# Nanobody replacements against a DUF5329 domain-containing protein

A lone leucine stands out at this site, set in a loop among mostly charged, polar and aromatic neighbours. It belongs to the target, a DUF5329 domain-containing protein from Gammaproteobacteria, and the binder is a nanobody (VHH). Every structure and binding outcome here is computed, and none comes from an assay.

Target sequence: MKTALVAWLVAFSVNAFASVHAEIDHLLYYVASTDCQYERNGSLHNGAEAVKHIQRKYDYYRDDIQSAEDFIAYSASKSALSGRYYWIHCDGQAPQKSQDWLSAELIRFRMAS

Starting nanobody: QVQLVESGGGVVQPGRSLRLSCAASGFTFSIFEDGWYRQAPGKQRELVAYISGSGGRTRYADSVKGRFTISRDNSKNTMYLQMNSLKPEDTAVYYCARRDLDEDGPTYWGQGTQVTVSS

This is the structural model for those sequences.
């Protein structure tokens, strides 16, 4: 690896890592600050409770998570035990899967960045 | 029937080491975190260390960071706490605990093992 090539590879790696970290932090904030109700296995939770649960799963899967999409899939999509999807319930809207709700916000975040 | 059984406690001099074990059985959930907590006389139970069920993620209380190491042997369904450079302040009953990360179930506790660090 020539010095210039190493610098390019390192710069790309650092930029990609920083971008993923910022995206995941944004999604955690988006959950923590929501007024919607987060449903897991038939139980409703507020944003503060939901983000604590999602953070625990994120910590569990941390070595498998290399993107914000991985974060959503592993940490915030469905119960590992029951296989039931998590849902978000916002006033005046039909329920939607947590994975779809977070994926939409990830797209918005990327477009505004 | 779920069970956590601690072992490895004892009386040791300051600066010495102990290794605690926590053997788990009867659990059906596949994603979980394990932890060691301790309770000194007259004090509230405090977190010492976490480990994920995969063994890939660990966390330590500031008071033990650099001295204690949590680990796991998944083939034995057992977690360990290696306690080096023990201090009198580490004297406590040590409990292992397991929590289902996927569901909001209860935390499961062992019965505890006494660690005493004295001259």
């Amino acid at each position: 690896m020539k010095t210039a090539l190493v610098a390019w590879l390192v710069a790309f790696s650092v930029n990609a890592f920083a971008s993923v970290h910022a995206e995941i932090d944004h999604l955690l904030y988006y959950v923590a600050s929501t007024d919607c109700q987060y449903e897991r296995n038939g139980s409703l939770h507020n944003g503060a409770e939901a983000v604590k649960h999602i953070q625990r799963k994120y910590d569990y899967y941390r070595d498998d998570i290399q993107s914000a999409e991985d974060f959503i899939a592993y940490s915030a999509s469905k119960s590992a035990l029951s296989g039931r999807y998590y849902w978000i319930h916002c006033d005046g809207q039909a329920p939607q899967k947590s994975q779809d709700w977070l994926s939409a916000e990830l797209i918005r975040f990327r477009m505004a960045s | 029937q779920v069970q956590l059984v601690e072992s490895g406690g004892g009386v040791v001099q300051p600066g010495r080491s102990l290794r605690l074990s926590c053997a788990a059985s009867g659990f059906t959930f596949s994603i979980f975190e394990d932890g060691w907590y301790r309770q000194a006389p007259g004090k509230q139970r405090e977190l010492v260390a976490y480990i994920s069920g995969s063994g890939g993620r660990t966390r330590y209380a500031d008071s033990v960071k650099g001295r204690f190491t949590i680990s796991r042997d998944n083939s034995k369904n057992t977690m360990y706490l290696q306690m080096n450079s023990l201090k009198p302040e580490d004297t406590a009953v040590y409990y292992c605990a397991r929590r289902d990360l996927d569901e909001d179930g209860p935390t499961y506790w062992g019965q505890g093992t006494q660690v005493t660090v004295s001259s």

Numbering runs sequentially along each chain and follows no antibody scheme. Each mutant is built on the current lead, meaning the best design so far. Initially that is the starting nanobody, which has no reliably predicted position on the target.

## D104->N

This replacement turns an aspartate in the binder's CDR3, with no assignable contacts, into its neutral amide. Versus the current lead, D104->N is predicted to bind worse. The mutant cannot be placed reliably either, so contacts offer no explanation, and D104 stays.

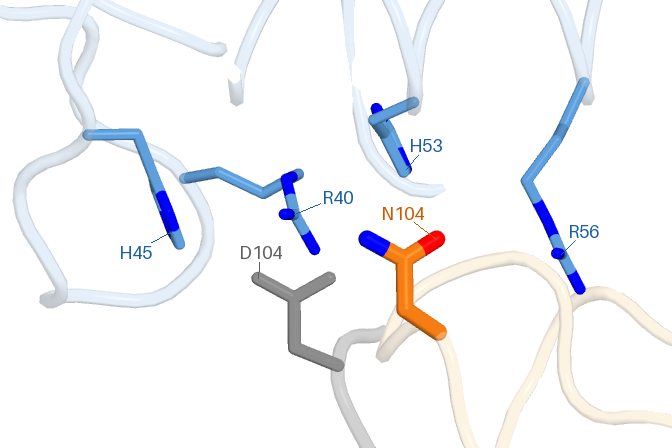
D104->N with the old side chain in gray, the new one in orange, and target R40, H45, H53 and R56 in blue. Throughout, dashed lines are the polar contacts of just the one model drawn; the text follows the consensus of the predictions, so the two can differ.

## G53->I and R99->H

Binder G53 in CDR2 gains a branched side chain, while R99 in CDR3 becomes histidine. Neither has known partners. Against the current lead, the pair likely loses on predicted binding. The docking remains uncertain and neither replacement can be singled out, so both are dropped.

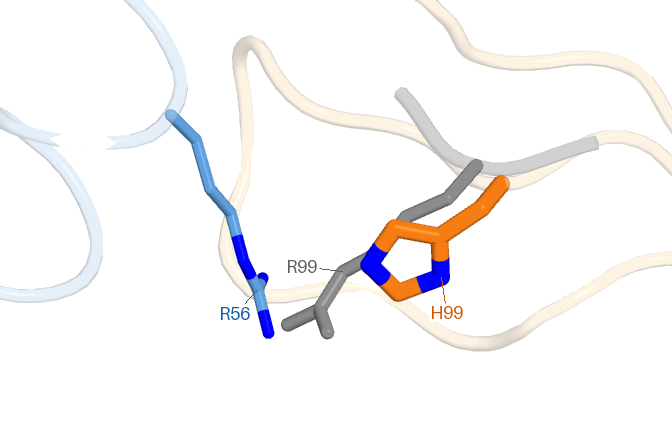
R99->H shown with target R56.

## G55->R

Binder G55 in CDR2, also without assignable contacts, becomes a long, positively charged arginine. For G55->R, the model expects binding to rise. The nanobody now adopts a well-defined pose, with R55 lying against target D63 and forming a salt bridge to target D64. Pairing with this acidic stretch of helix probably helps anchor CDR2. This mutant becomes the current lead.

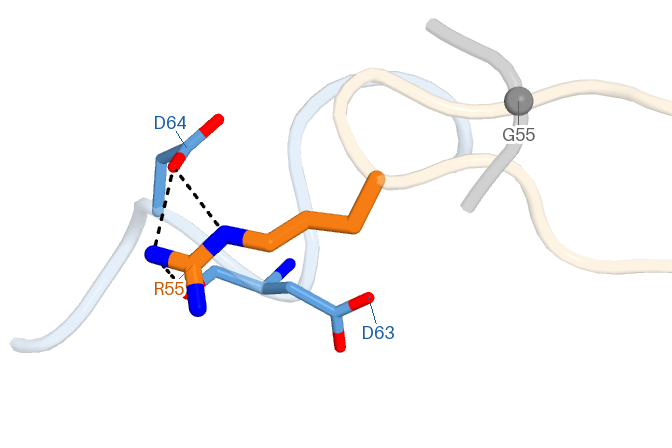
G55->R beside target D63 and D64, with the old binder laid onto the new pose.

## E103->K

This replacement reverses the charge of binder E103, a CDR3 residue that hydrogen-bonds to target N41 and S79. Versus the current lead, E103->K is predicted to bind about equally well. The lysine only grazes target H53, R56 and L81, while binder S54 gains contact with target Y61. The glutamate's hydrogen bonds seem dispensable, or their loss is offset. The lead keeps E103.

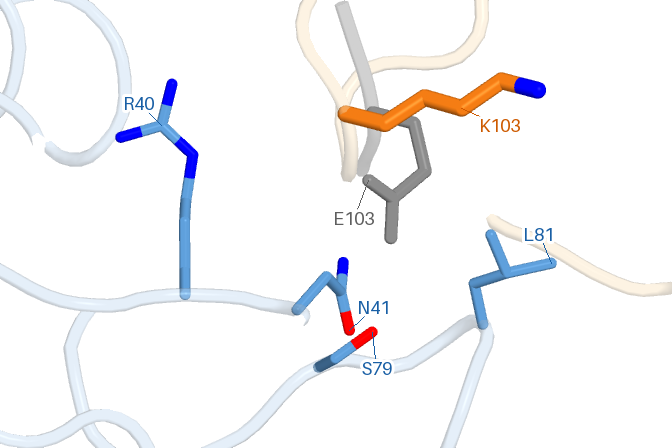
E103->K with target R40, N41, S79 and L81.

## R99->D and E103->Y

Binder R99, close to the like charge of target R56, becomes aspartate. Binder E103, bonded to target N41 and S79, becomes tyrosine. Against the current lead, this mutant likely loses on computed binding.

D99 and binder E33 gain salt bridges to target R56, and Y103 rests against target N41 and L81. However, binder D104 loses its bridge to R56, and binder D102 loses hydrogen bonds to target Y86 and H53, the latter now bonding to binder L101's backbone. Relieving a repulsion may cost more than it returns when CDR3 rearranges, though the two replacements cannot be separated. Neither is kept.

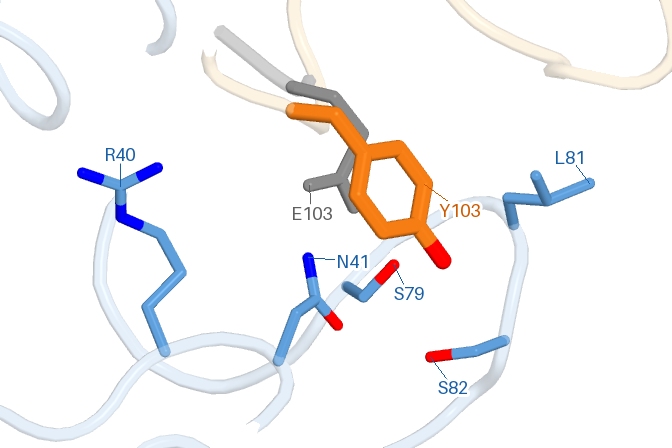
E103->Y with target R40, N41, S79, L81 and S82.

## F32->Y

Binder F32 in CDR1, which only brushes target Y60, gains a hydroxyl. For F32->Y, the model expects binding to hold. The tyrosine's contact with Y60 is just as faint, and the hydroxyl finds no evident partner. The current lead is unchanged.

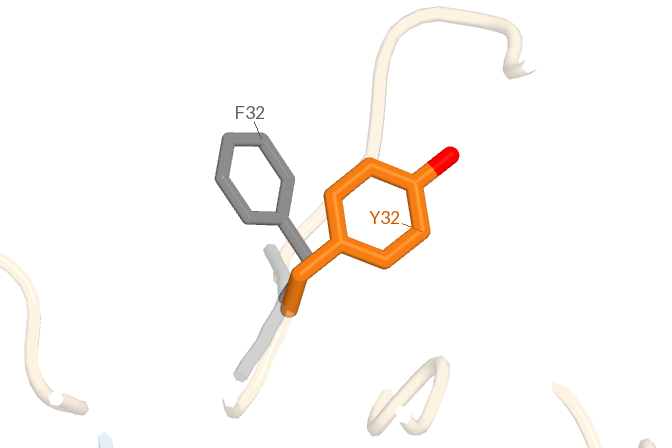
F32->Y, with no target residue close enough to be drawn.

## S54->T and L101->I

Binder S54 in CDR2 shares a backbone hydrogen bond with target Y60 and also bonds to target D64. Binder L101 in CDR3 leans on Y60. Both become beta-branched residues. Versus the current lead, the pair is predicted to bind better.

T54 keeps the bond to D64 and fits against target Y60, Y61 and D64, while I101 spans target R56, K57 and Y60. Binder I31 loses contact with K57, and binder D102 loses its bond to target Y86. Broader packing along the helix plausibly outweighs those losses, though neither replacement can take the credit alone. Both enter the current lead.

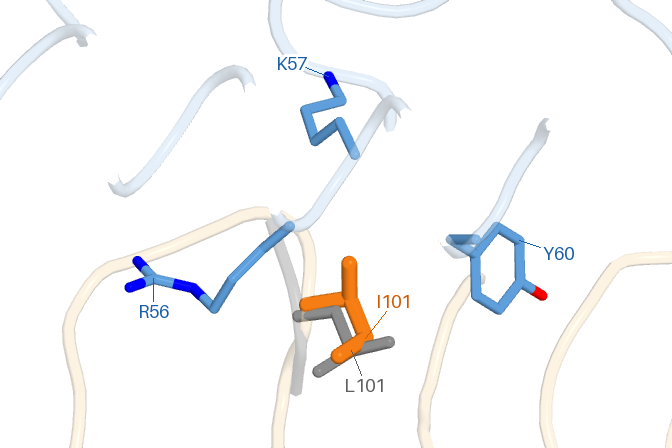
L101->I with target R56, K57 and Y60.

## D102->I

Binder D102 in CDR3 forms a salt bridge with target K57 and hydrogen-bonds to target S79 and the backbone of A80 and L81. Its own backbone bonds to target H53. Against the current lead, an isoleucine here likely loses heavily on predicted binding. The complex no longer has a dependable pose. The carboxylate probably ties the target's helix and loop to CDR3 in a way a hydrocarbon cannot, and D102 stays.

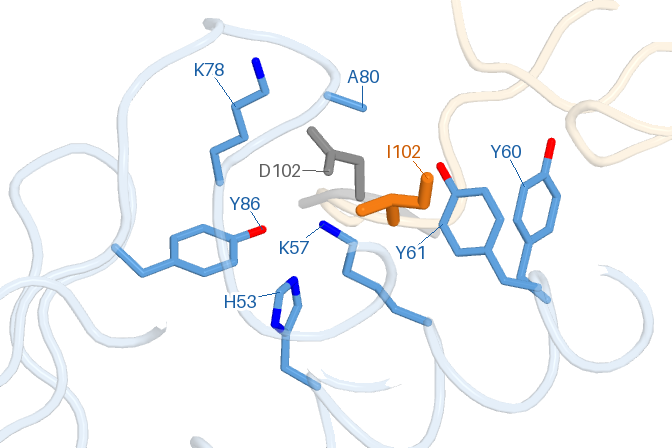
D102->I with target residues including H53, K57, A80 and Y86.

## F29->S

Binder F29 in CDR1, in glancing contact with target L81, shrinks to serine. For F29->S, the model expects binding to stay about level. The serine also just reaches L81, and binder I31 loses its packing against target A80. The ring apparently adds little to the interface, but the replacement is not adopted.

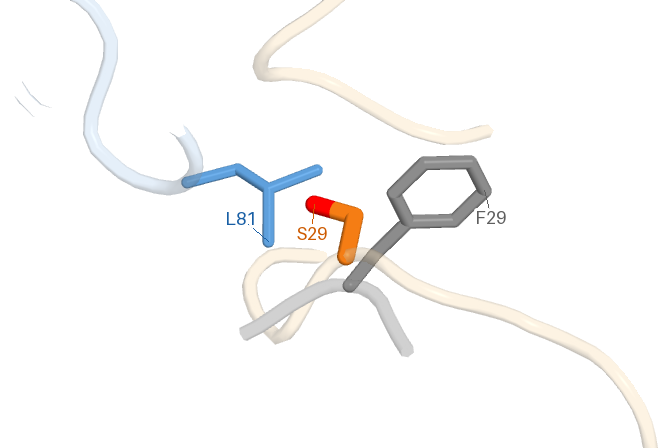
F29->S beside target L81.

## D104->N with T54, R55 and I101 present

In the current lead, binder D104 forms salt bridges with target R40 and R56, and asparagine removes its charge. Versus that lead, D104->N is predicted to bind about as well. A hydrogen bond to R56 replaces the bridges, suggesting that a neutral polar contact suffices in this pose, although the same replacement sets back the starting design. D104 is retained.

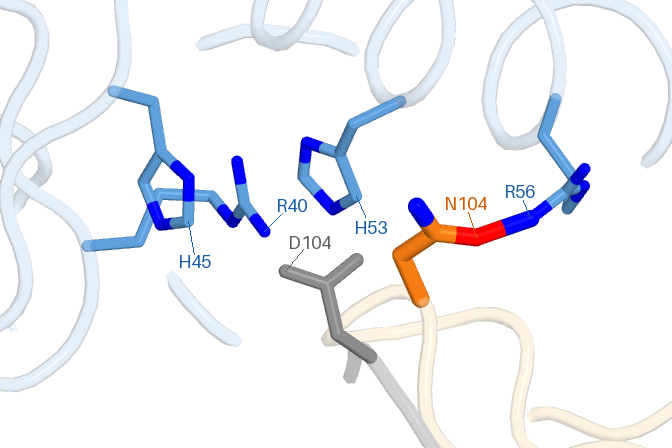
D104->N with target R40, H45, H53 and R56.

## I101->D

Binder I101, which lies across target R56, K57 and Y60, becomes aspartate. Against the current lead, I101->D likely loses by a wide margin on modelled binding. D101 makes only faint contact with target H53, R56, K57, A80 and L81. Despite the positive charges nearby, this spot seems to need nonpolar bulk against the tyrosine ring and the long stems of arginine and lysine. I101 stays.

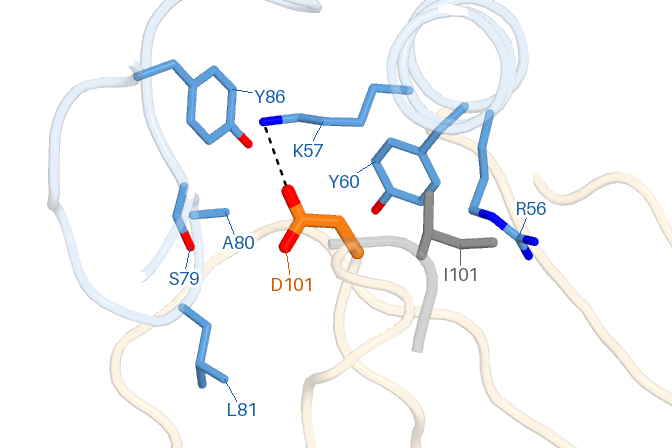
I101->D with target residues including R56, K57, Y60 and L81.

## T28->I

Binder T28 in CDR1, which skims target L81, becomes the more hydrophobic isoleucine. For T28->I, the model expects little change in binding. I28 does settle against L81, but this contact may be too peripheral to matter. The lead keeps T28.

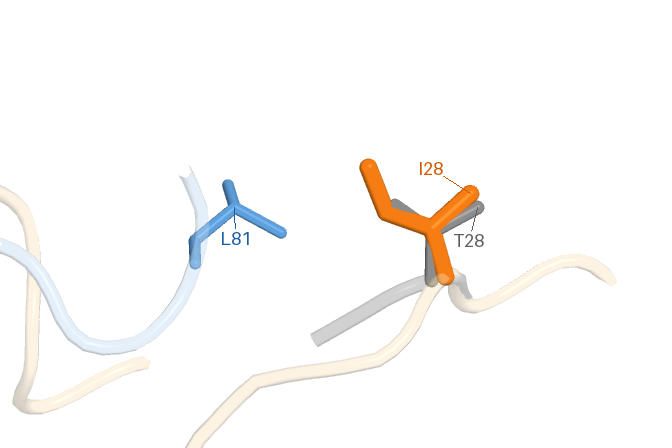
T28->I beside target L81.

## F29->W

Binder F29, only just in reach of target L81, takes a larger ring. Versus the current lead, F29->W is predicted to bind about equally well. The tryptophan makes fuller contact with L81. Since serine and tryptophan both tie with phenylalanine, size appears unimportant here, and F29 remains.

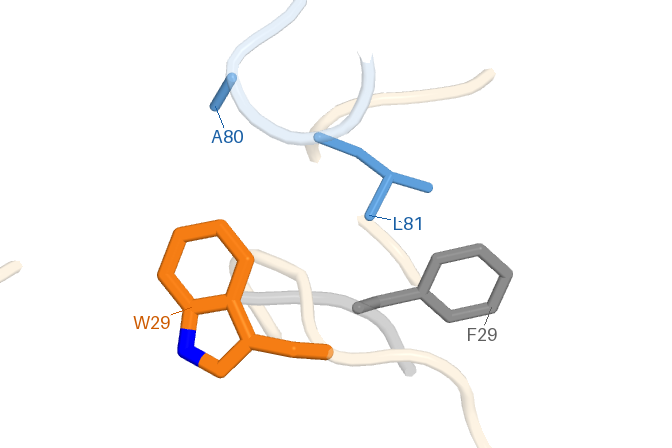
F29->W with target A80 and L81.

## F32->N

Binder F32 trades its ring, lightly touching target Y60, for a small amide. Against the current lead, F32->N likely ties on predicted binding. N32 stays at the fringe of Y60, binder D104 gains contact with target H53, and binder I31 loses contact with target A80. These shifts may be minor or may cancel, and the lead is unchanged.

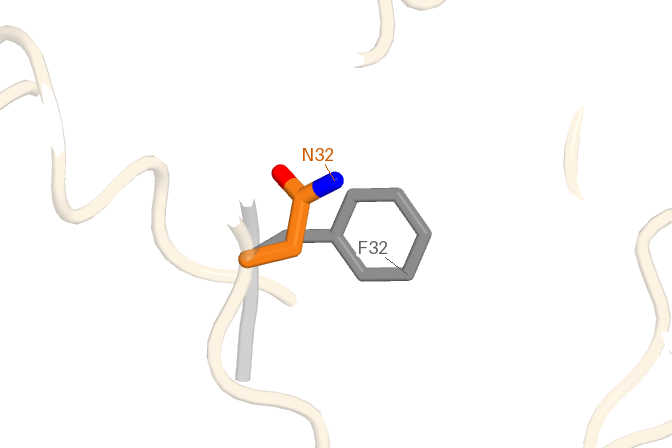
F32->N, with no target residue near enough to appear.

## D102->T

Binder D102, which links target K57 to the target's S79 to L81 loop, becomes a small, polar threonine. For D102->T, the model expects binding to fall sharply. As with isoleucine, the nanobody can no longer be placed with confidence. A hydroxyl apparently cannot replace a carboxylate that both pairs with lysine and accepts hydrogen bonds from the loop. D102 is kept.

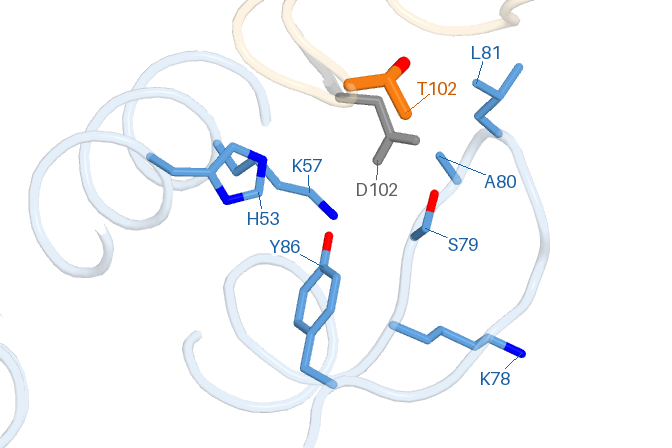
D102->T with target residues including H53, K57, S79, A80 and L81.

## F32->Y with T54 and I101 present

Binder F32, still in marginal contact with target Y60, again becomes tyrosine. Versus the current lead, F32->Y is predicted to bind better. Y32 also only brushes Y60, so the contacts do not explain the gain. The same replacement ties before T54 and I101 arrive, which could reflect either the changed background or variability in the prediction. Y32 joins the current lead.

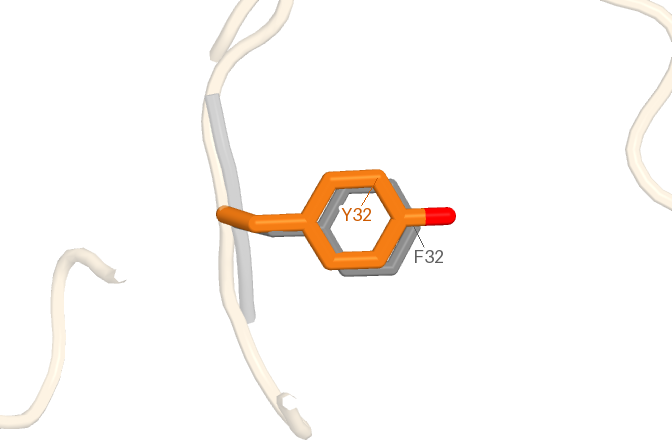
F32->Y, with no target residue within drawing range.

## I31->R

Binder I31 in CDR1, nestled against target Y60, Y61 and A80, becomes arginine. Against the current lead, I31->R likely loses a great deal of predicted binding. R31 still touches Y60 and A80, but a hydrogen bond replaces the packing against Y61, and binder S30 no longer rests on target L81. This largely nonpolar patch probably accommodates a long, charged side chain poorly. I31 stays.

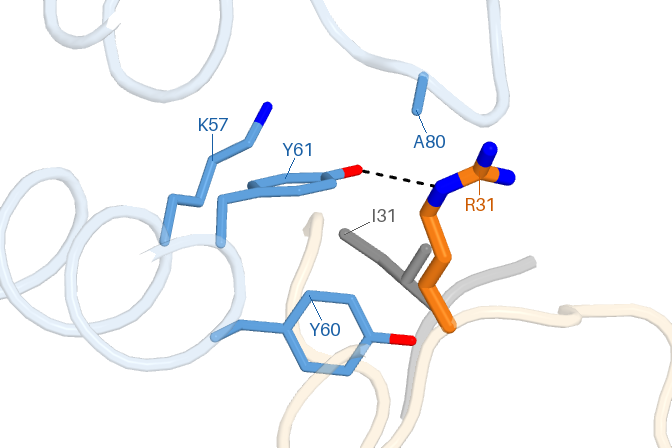
I31->R with target K57, Y60, Y61 and A80.

## T54->D and D104->E

Binder T54, which fits against target Y60 and Y61 and bonds to target D64, becomes aspartate. Binder D104, paired with target R40 and R56, lengthens to glutamate. For this pair, the model expects binding to fall steeply.

E104 preserves the salt bridges. D54 is left with just a hydrogen bond to Y60, and binder I101 loses its backbone bond to R56. Lost packing and an acid placed near D64 make position 54 the likelier cause, but no mutant isolates it. Both replacements are dropped.

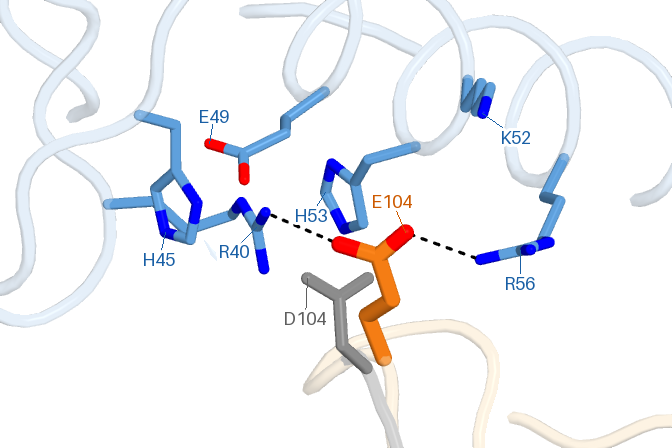
D104->E with target residues including R40, H53 and R56.

## R55->L

Binder R55, which lies along target D63 and pairs with target D64, becomes an uncharged leucine. Versus the current lead, R55->L is predicted to bind worse. Leucine keeps the D63 contact but cannot form the salt bridge. Binder T54 also loses contact with target Y60, and binder I101 and E103 lose backbone bonds to target R56, although binder D104 gains contact with target H53. The charge pair may therefore help seat both CDR2 and CDR3. R55 stays.

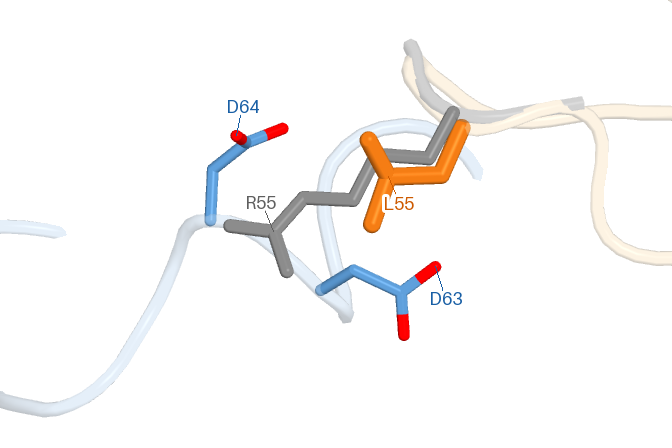
R55->L beside target D63 and D64.

## The resulting design and what the target wants

The best design overall carries F32->Y, S54->T, G55->R and L101->I, and is predicted to bind far better than the start.

Final nanobody: QVQLVESGGGVVQPGRSLRLSCAASGFTFSIYEDGWYRQAPGKQRELVAYISGTRGRTRYADSVKGRFTISRDNSKNTMYLQMNSLKPEDTAVYYCARRDIDEDGPTYWGQGTQVTVSS

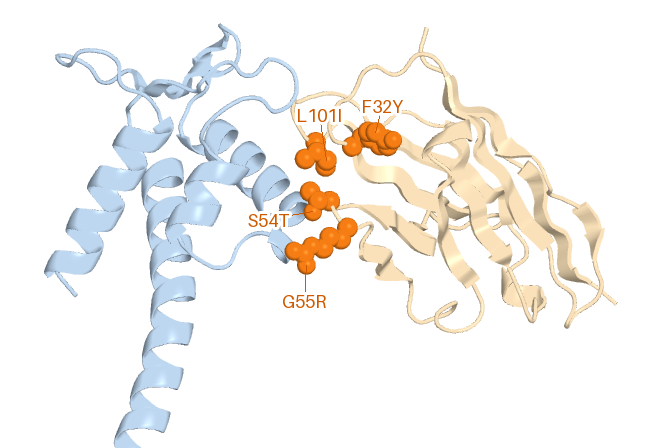
The whole final complex, with the target in pale blue, the binder in pale orange and the side chains that differ from the start as orange spheres.

The predictions favor charged anchors on either side of a compact, mostly nonpolar centre. One anchor is an aspartate at binder position 102, facing target K57 and the S79 to L81 loop. The other is an arginine at binder position 55, paired with target D64, while nearby binder R57 pairs with target D63. Between them, binder I31, I101 and T54 gather around target Y60, with the threonine also bonding to D64. Tyrosine is favored at binder position 32 in this background, for reasons the contacts leave open.

The edges look more forgiving. Extra packing against target L81 from binder position 28 or 29 brings no predicted gain. Binder E103 and D104 form salt bridges with target R40 in the final design, yet each tolerates losing its negative charge in an earlier lead.

The predictions argue against replacing binder D102, putting a charge at 31 or 101, or removing the positive charge at 55, and probably against an acid at 54. They also discourage counting on a new salt bridge to target R56 if it comes at the expense of CDR3's existing hydrogen bonds.